The target is the FMN-binding domain-containing protein of the pyridoxamine 5'-phosphate oxidase Alr4036 family, from Erythrobacteraceae.

Target sequence: MYEDFGEIRADVTDRLTHAVTDRSVPMHTPVVATADADARVMVLRGVERGGWLLRFHTDARAPKVAAILCDPRIAVLSYDKQAKIQLRMRGRARIERDGARVEEAWAESTNFARRCYLGDAPGQSSPVPTSGLPEAFETSEPADAQLVPARPNFALLMVEVEEIDWFSLAHSGHRRALLTPDEARWIAP

Starting nanobody (numbered sequentially, like the target): QVQLVESGGGLVQAGGSLRLSCAASRRISNPLLSAWFRQAPGKEREFVAKIEWNNDRTTYGDSVKGRFTISRDNAEYLVYLQMDSLKPEDTAVYYCAAVELVREGGGVGYNLYWGQGTQVTVSS

Computed backbone of the complex, before any changes:
Amino acid sequence: MYEDFGEIRADVTDRLTHAVTDRSVPMHTPVVATADADARVMVLRGVERGGWLLRFHTDARAPKVAAILCDPRIAVLSYDKQAKIQLRMRGRARIERDGARVEEAWAESTNFARRCYLGDAPGQSSPVPTSGLPEAFETSEPADAQLVPARPNFALLMVEVEEIDWFSLAHSGHRRALLTPDEARWIAP
Amino acid sequence: QVQLVESGGGLVQAGGSLRLSCAASRRISNPLLSAWFRQAPGKEREFVAKIEWNNDRTTYGDSVKGRFTISRDNAEYLVYLQMDSLKPEDTAVYYCAAVELVREGGGVGYNLYWGQGTQVTVSS
Repeated sequence: MYEDFGEIRADVTDRLTHAVTDRSVPMHTPVVATADADARVMVLRGVERGGWLLRFHTDARAPKVAAILCDPRIAVLSYDKQAKIQLRMRGRARIERDGARVEEAWAESTNFARRCYLGDAPGQSSPVPTSGLPEAFETSEPADAQLVPARPNFALLMVEVEEIDWFSLAHSGHRRALLTPDEARWIAP
Repeated sequence: QVQLVESGGGLVQAGGSLRLSCAASRRISNPLLSAWFRQAPGKEREFVAKIEWNNDRTTYGDSVKGRFTISRDNAEYLVYLQMDSLKPEDTAVYYCAAVELVREGGGVGYNLYWGQGTQVTVSS
């Protein structure tokens, strides 16, 4: 049972950091909600500042990018059913298309992961079911040279977290705390 | 450079309707998203509605869902907001916004355009 804010901050940091590499935990694929009343699951690809800066990858042509440009307010939500811990994170998003962080993230991505950036822009209408991928790469992985046209469509979605609503639904008793980088307080479940 | 101009605002009685229009000063060649936002005095800007140009998918803020409809003109770059069953709480300045995809160096860039706003006042 969590008894002080130091334990809660450590729990948040550990869960987020672990989630980057562990596909089995819910915080690996949180819900990301944009200020246009829209949401989707995204893959958590990086964590900095002990959990206060989150990195996701996105196609630069996606409508969610346009939504963020209009209004950068963002929320990130995950519930770990096993641990009975919910994280509700609120903050501001920004889109990064170039620079060292973007180049490093691209370089570390697999060619299988990169192939979606060769395909149709996300949300493009189709009269038939489609993967959106080029036919040549629906079942095969592109070579490095074939991915050169994909790179311009790759972007980072960075979330600068301003507030973390930590909620434990443990049977022993619910606990809820509101964290900012500088302060923490208990709140009613 | 594109300028967006809203029109159709004004004073209306509760329960009434208004239709807002958003016109661009010149054609937006590769639009990604158009949206309406509103801001009441002393409040933060609130999302109202959006339309994705590539599939006509629409999304609405909870406070207006079922009462407001966003649409666009197929022949002209015009974006509309039909506002029905208006309430005093809908009183605000309404802004249209558009995001255009552009080529920027070797990658994807964006132009974000905002209108000047149009006042909607709903009297009880």

All structures and binding outcomes here are computed predictions, and none has been measured.

## Variant 1: G109D

Predicted binding to the target improves after G109D. In the parent, the best design so far, this CDR3 glycine only grazes target R97. Aspartate supplies a side chain that rests against the arginine and forms a salt bridge with it. Binder L32 loses its packing against target P63, but the new charge pair appears to outweigh that. G109D is carried forward.

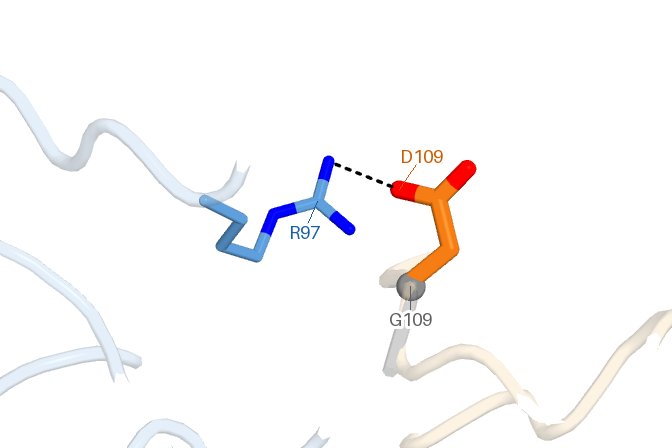
G109D beside target R97, with the old residue in gray, the new side chain in orange and the target in blue. Here and below, any dashes link polar atoms that lie close in one sampled model; the description keeps to bonds found in a majority of the models.

## Variant 2: Y110M

The binder bearing Y110M is predicted to engage the target far less tightly than the parent does. This CDR3 tyrosine lies against target A60, V65, L69 and R97, and hydrogen-bonds to the A60 backbone. With methionine, no reliable bound structure emerges. A flexible thioether has neither a broad ring nor a hydroxyl, and the site probably depends on one or both. Y110 stays.

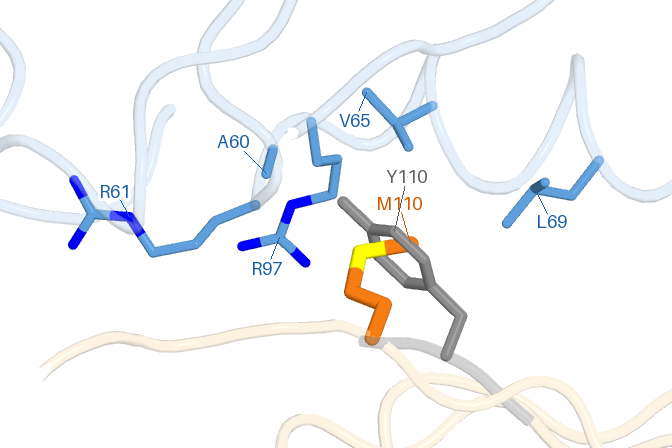
Y110M among target A60, R61, V65, L69 and R97.

## Variant 3: G107R

G107R outperforms the parent in predicted binding. The CDR3 glycine brushes target P152, whereas the arginine brushes target D98, and binder D109 stops packing against target R97 while keeping its salt bridge. A positive charge near D98 may help, though so faint a contact does not settle the cause. G107R joins G109D in the parent.

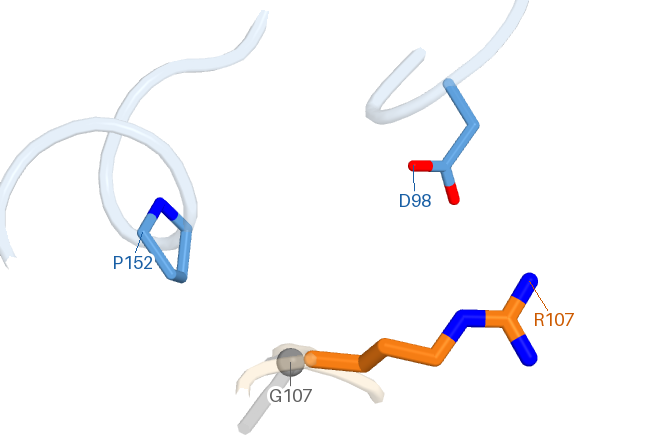
G107R with target D98 and P152.

## Variant 4: D109Y

The predicted affinity with D109Y trails that of the parent by a wide margin. Aspartate forms a salt bridge with target R97, but tyrosine makes only glancing contact. The ring apparently finds no packing to replace the lost attraction between charges. D109 is retained.

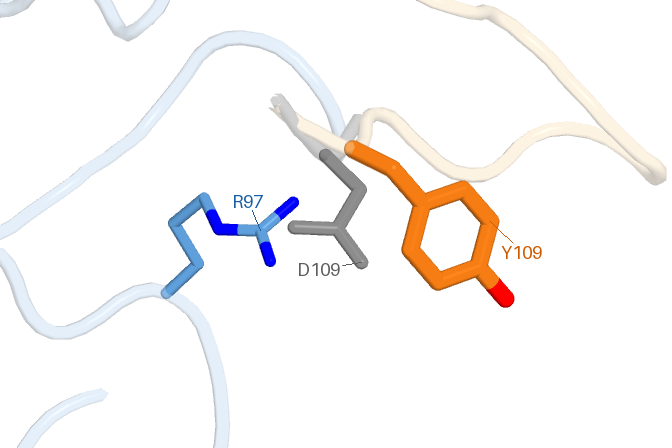
D109Y next to target R97.

## Variant 5: L33Q

Judged against the parent, L33Q greatly diminishes predicted binding. Both side chains at this CDR1 position pack against target A66, so the visible losses lie elsewhere, in the binder's framework. E44 loses its salt bridge and R45 its backbone hydrogen bond to target R73, and F47 no longer rests on target A37. A polar amide may suit the alanine's methyl group poorly and shift how the nanobody sits. The mutation is dropped.

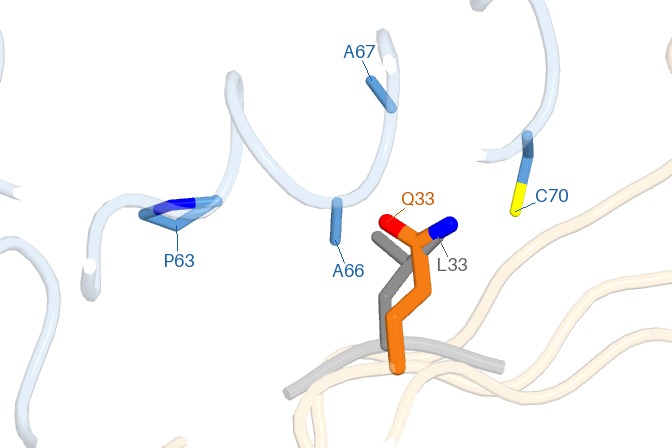
L33Q with target P63, A66, A67 and C70.

## Variant 6: D109T

Modelled binding falls after D109T. Threonine is small and polar, yet it scarcely reaches target R97 and cannot reproduce the aspartate's salt bridge. Glycine, tyrosine and threonine all fare worse than aspartate, which suggests that negative charge matters more here than size. The parent keeps D109.

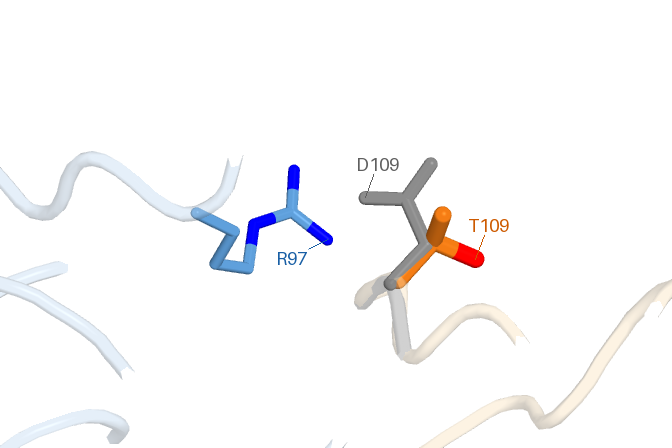
D109T next to target R97.

## Variant 7: V108H

The binder bearing V108H is expected to hold the target less tightly than the parent does. This CDR3 valine packs against target A60 and P152 and makes a backbone hydrogen bond to target R97. Histidine keeps the A60 and R97 contacts, exchanges P152 for target R61 and N153, and hydrogen-bonds to N153.

Meanwhile, binder R103 loses its own hydrogen bond to N153 and is no longer close to R61. The new bond thus replaces an existing one, and the larger, more polar ring may fit less comfortably than valine. V108 stays.

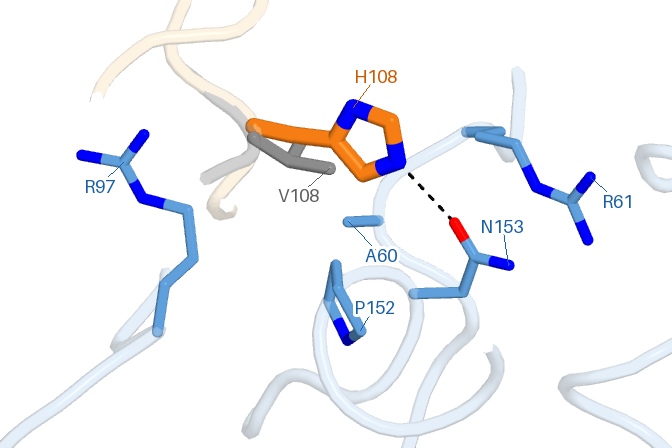
V108H among target A60, R61, R97, P152 and N153.

## Variant 8: G106V

G106V underperforms the parent in computed binding. Glycine and valine alike only skim target P152, although the hydrogen bond from binder R103 to target N153 disappears. Glycine permits backbone angles that a branched residue resists, so the cost may lie in the shape of CDR3. The mutation is not kept.

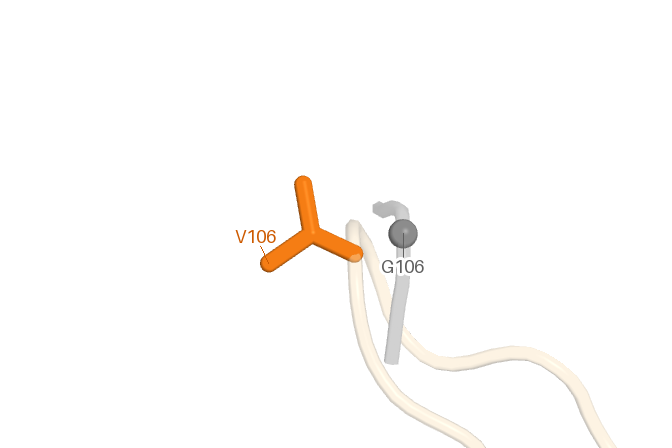
G106V, with no target residue near enough to be drawn.

## Variant 9: N55Q

The modelled affinity with N55Q falls short of the parent's. In CDR2, N55 hydrogen-bonds to the backbone of target G123. Glutamine, longer by a methylene, bonds to the backbone of target P122 instead and packs against target P63 and G123.

Its binder neighbour N54, however, loses hydrogen bonds to target P122 and S125, along with packing against Q124. The longer amide seems to gain its contacts at that neighbour's expense, so a mutation must be read together with its surroundings. N55 stays.

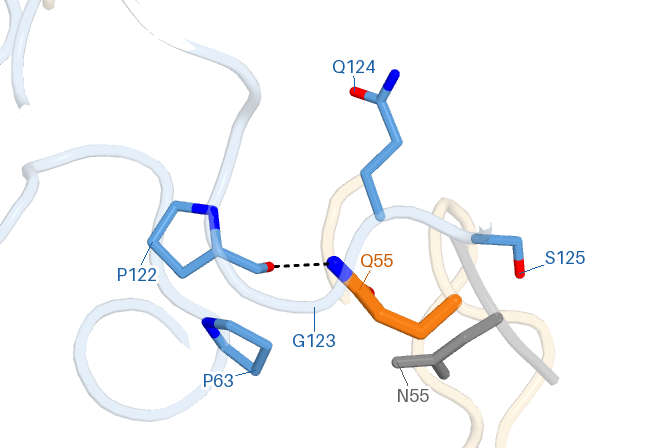
N55Q with target P63 and the loop from P122 to S125.

## Variant 10: R103Q

Compared with the parent, R103Q leaves predicted binding about the same. The CDR3 arginine hydrogen-bonds to target N153 but also sits near the like charge of target R61. Glutamine hardly contacts either, and binder L112 loses its packing against target C70. Relief from repulsion may offset these losses, or the contacts may simply contribute little. The parent keeps R103.

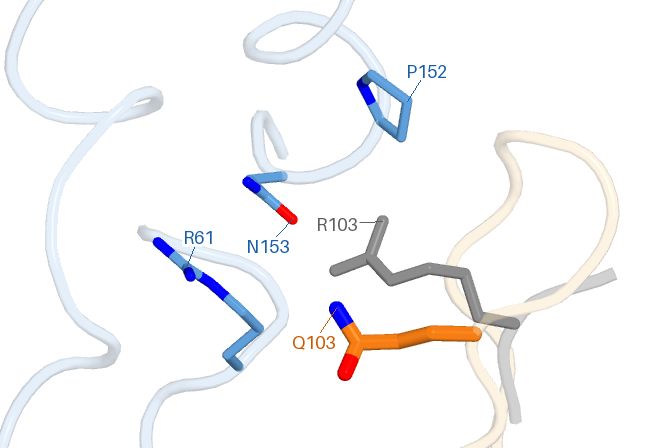
R103Q with target R61, P152 and N153.

## Variant 11: R57S

Computed binding is essentially unchanged after R57S. The CDR2 arginine forms a salt bridge with target D38, while serine has no lasting contact with the target. Binder K50 also pairs with D38, which may make the arginine dispensable. Set beside position 109, this suggests that salt bridges differ widely in value. R57 remains.

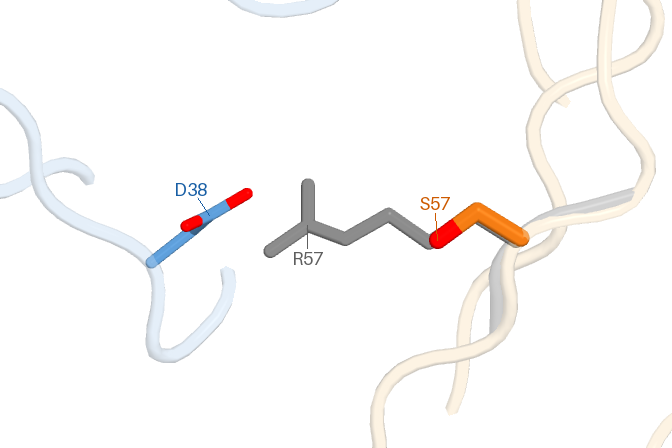
R57S beside target D38.

## Variant 12: G106F

The binder bearing G106F is predicted to bind less tightly than the parent. Despite its size, phenylalanine makes only the marginal contact with target P152 that glycine does, so the contacts do not explain the decline. Together with G106V, the result suggests that the loop needs glycine's flexibility or gains nothing from hydrophobic bulk here. G106 stays.

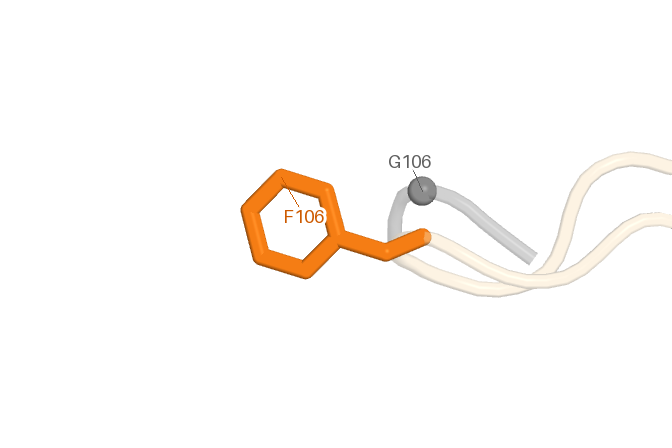
G106F, with no target residue close enough to appear.

## Variant 13: L33Y

L33Y far outperforms the parent in predicted binding. Leucine packs only against target A66. Tyrosine keeps that contact, spreads across P63, A67 and C70 on the same helical surface, and both packs against and hydrogen-bonds to target D36.

Elsewhere, binder L32 regains target P63, and binder T59 adds a hydrogen bond to the D36 backbone and packing against target D38. CDR3 gives up some packing: V108 with target P152, Y110 with target A60, and L112 with target C70.

Tyrosine probably suits this position because it combines a broad nonpolar face with a polar tip that reaches D36, a combination neither leucine nor glutamine offers. L33Y is carried forward.

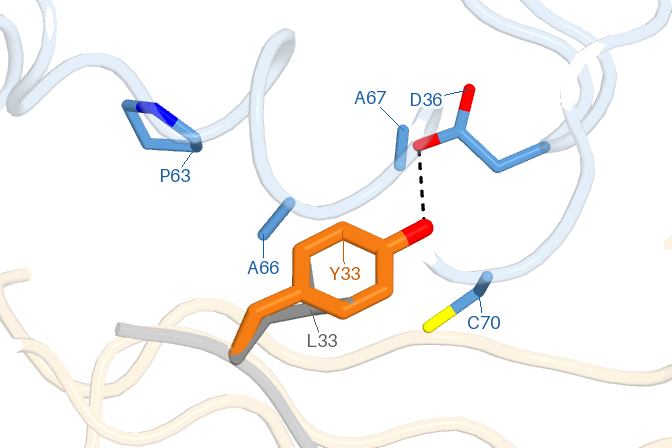
L33Y among target D36, P63, A66, A67 and C70.

## Variant 14: L112R

The expected affinity with L112R lies far below the parent's. This CDR3 leucine now only lightly touches target L69 and C70, yet the arginine variant cannot be placed on the target with confidence. A long, charged side chain may be hard to accommodate beside that nonpolar patch. Light contact evidently does not mean that any residue will do. L112 stays.

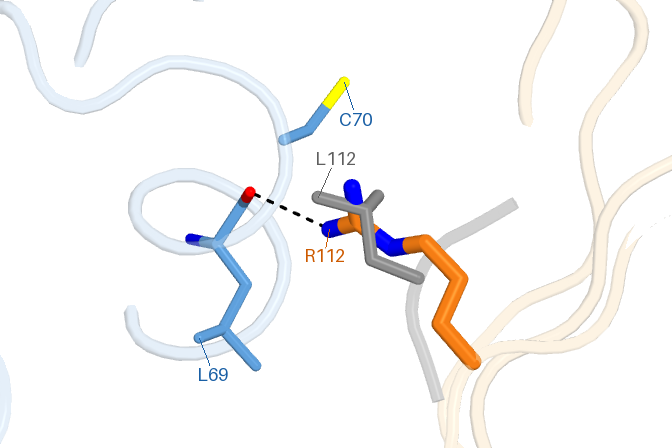
L112R beside target L69 and C70.

## Variant 15: Y110K

Judged against the parent, Y110K sharply diminishes modelled binding. Tyrosine hydrogen-bonds to the backbone of target A60 and lies against target V65, L69 and R97, whereas lysine yields no dependable complex. Since uncharged methionine also fares badly, losing the tyrosine's ring and hydroxyl is the likely shared cause, perhaps compounded here by a positive charge near R97. Y110 is retained.

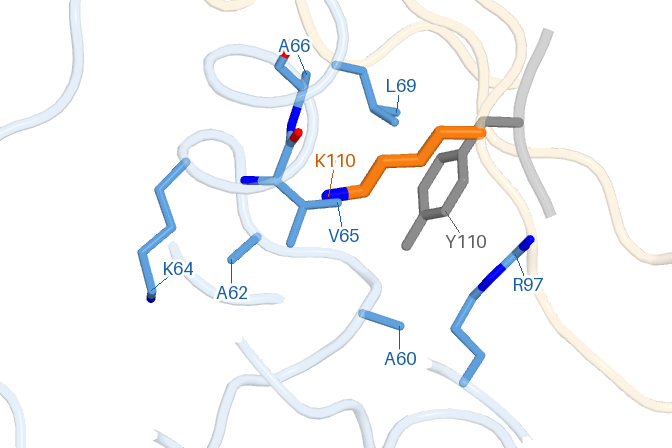
Y110K laid onto the parent's pose, with target A60, A62, K64, V65, A66, L69 and R97.

## What the target wants from a binder

The best design overall is L33Y/G107R/G109D. Its interface is modelled with confidence, and its predicted binding is far better than that of the starting nanobody.

Final sequence: QVQLVESGGGLVQAGGSLRLSCAASRRISNPLYSAWFRQAPGKEREFVAKIEWNNDRTTYGDSVKGRFTISRDNAEYLVYLQMDSLKPEDTAVYYCAAVELVREGGRVDYNLYWGQGTQVTVSS

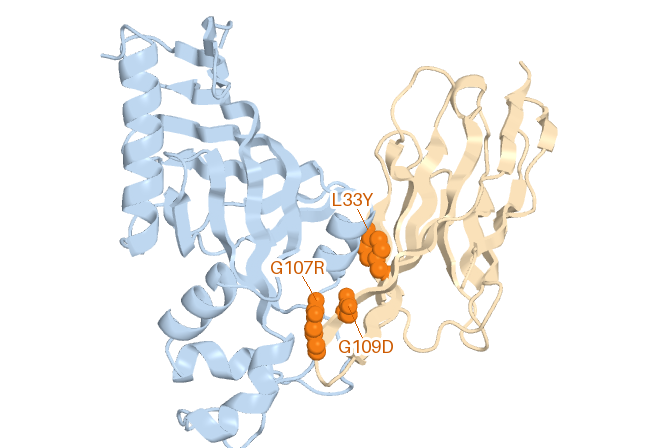
The final complex, with the target in pale blue, the binder in pale orange and the L33Y/G107R/G109D side chains as orange spheres.

The predictions favor tyrosines at binder positions 33 and 110. Each covers part of the target's helical surface between P63 and C70 and adds a hydrogen bond, Y33 to target D36 and Y110 to the backbone of target A60.

They also favor complementary charges along the target's R97–D98 loop: aspartate at binder position 109 for R97, and arginine at 107, which forms a salt bridge with D98 in the final model despite lying near R97. Binder R57 and R103 appear less important, since serine and glutamine, respectively, replace them with little predicted effect.

Elsewhere on the binder, the predictions favor the compact N55 and V108, glycine at 106 and nonpolar leucine at 112. The changes to avoid are replacing Y110, neutralizing D109, placing glutamine at 33 or arginine at 112, and adding bulk at 55, 106 or 108, even where the larger side chain makes new contacts.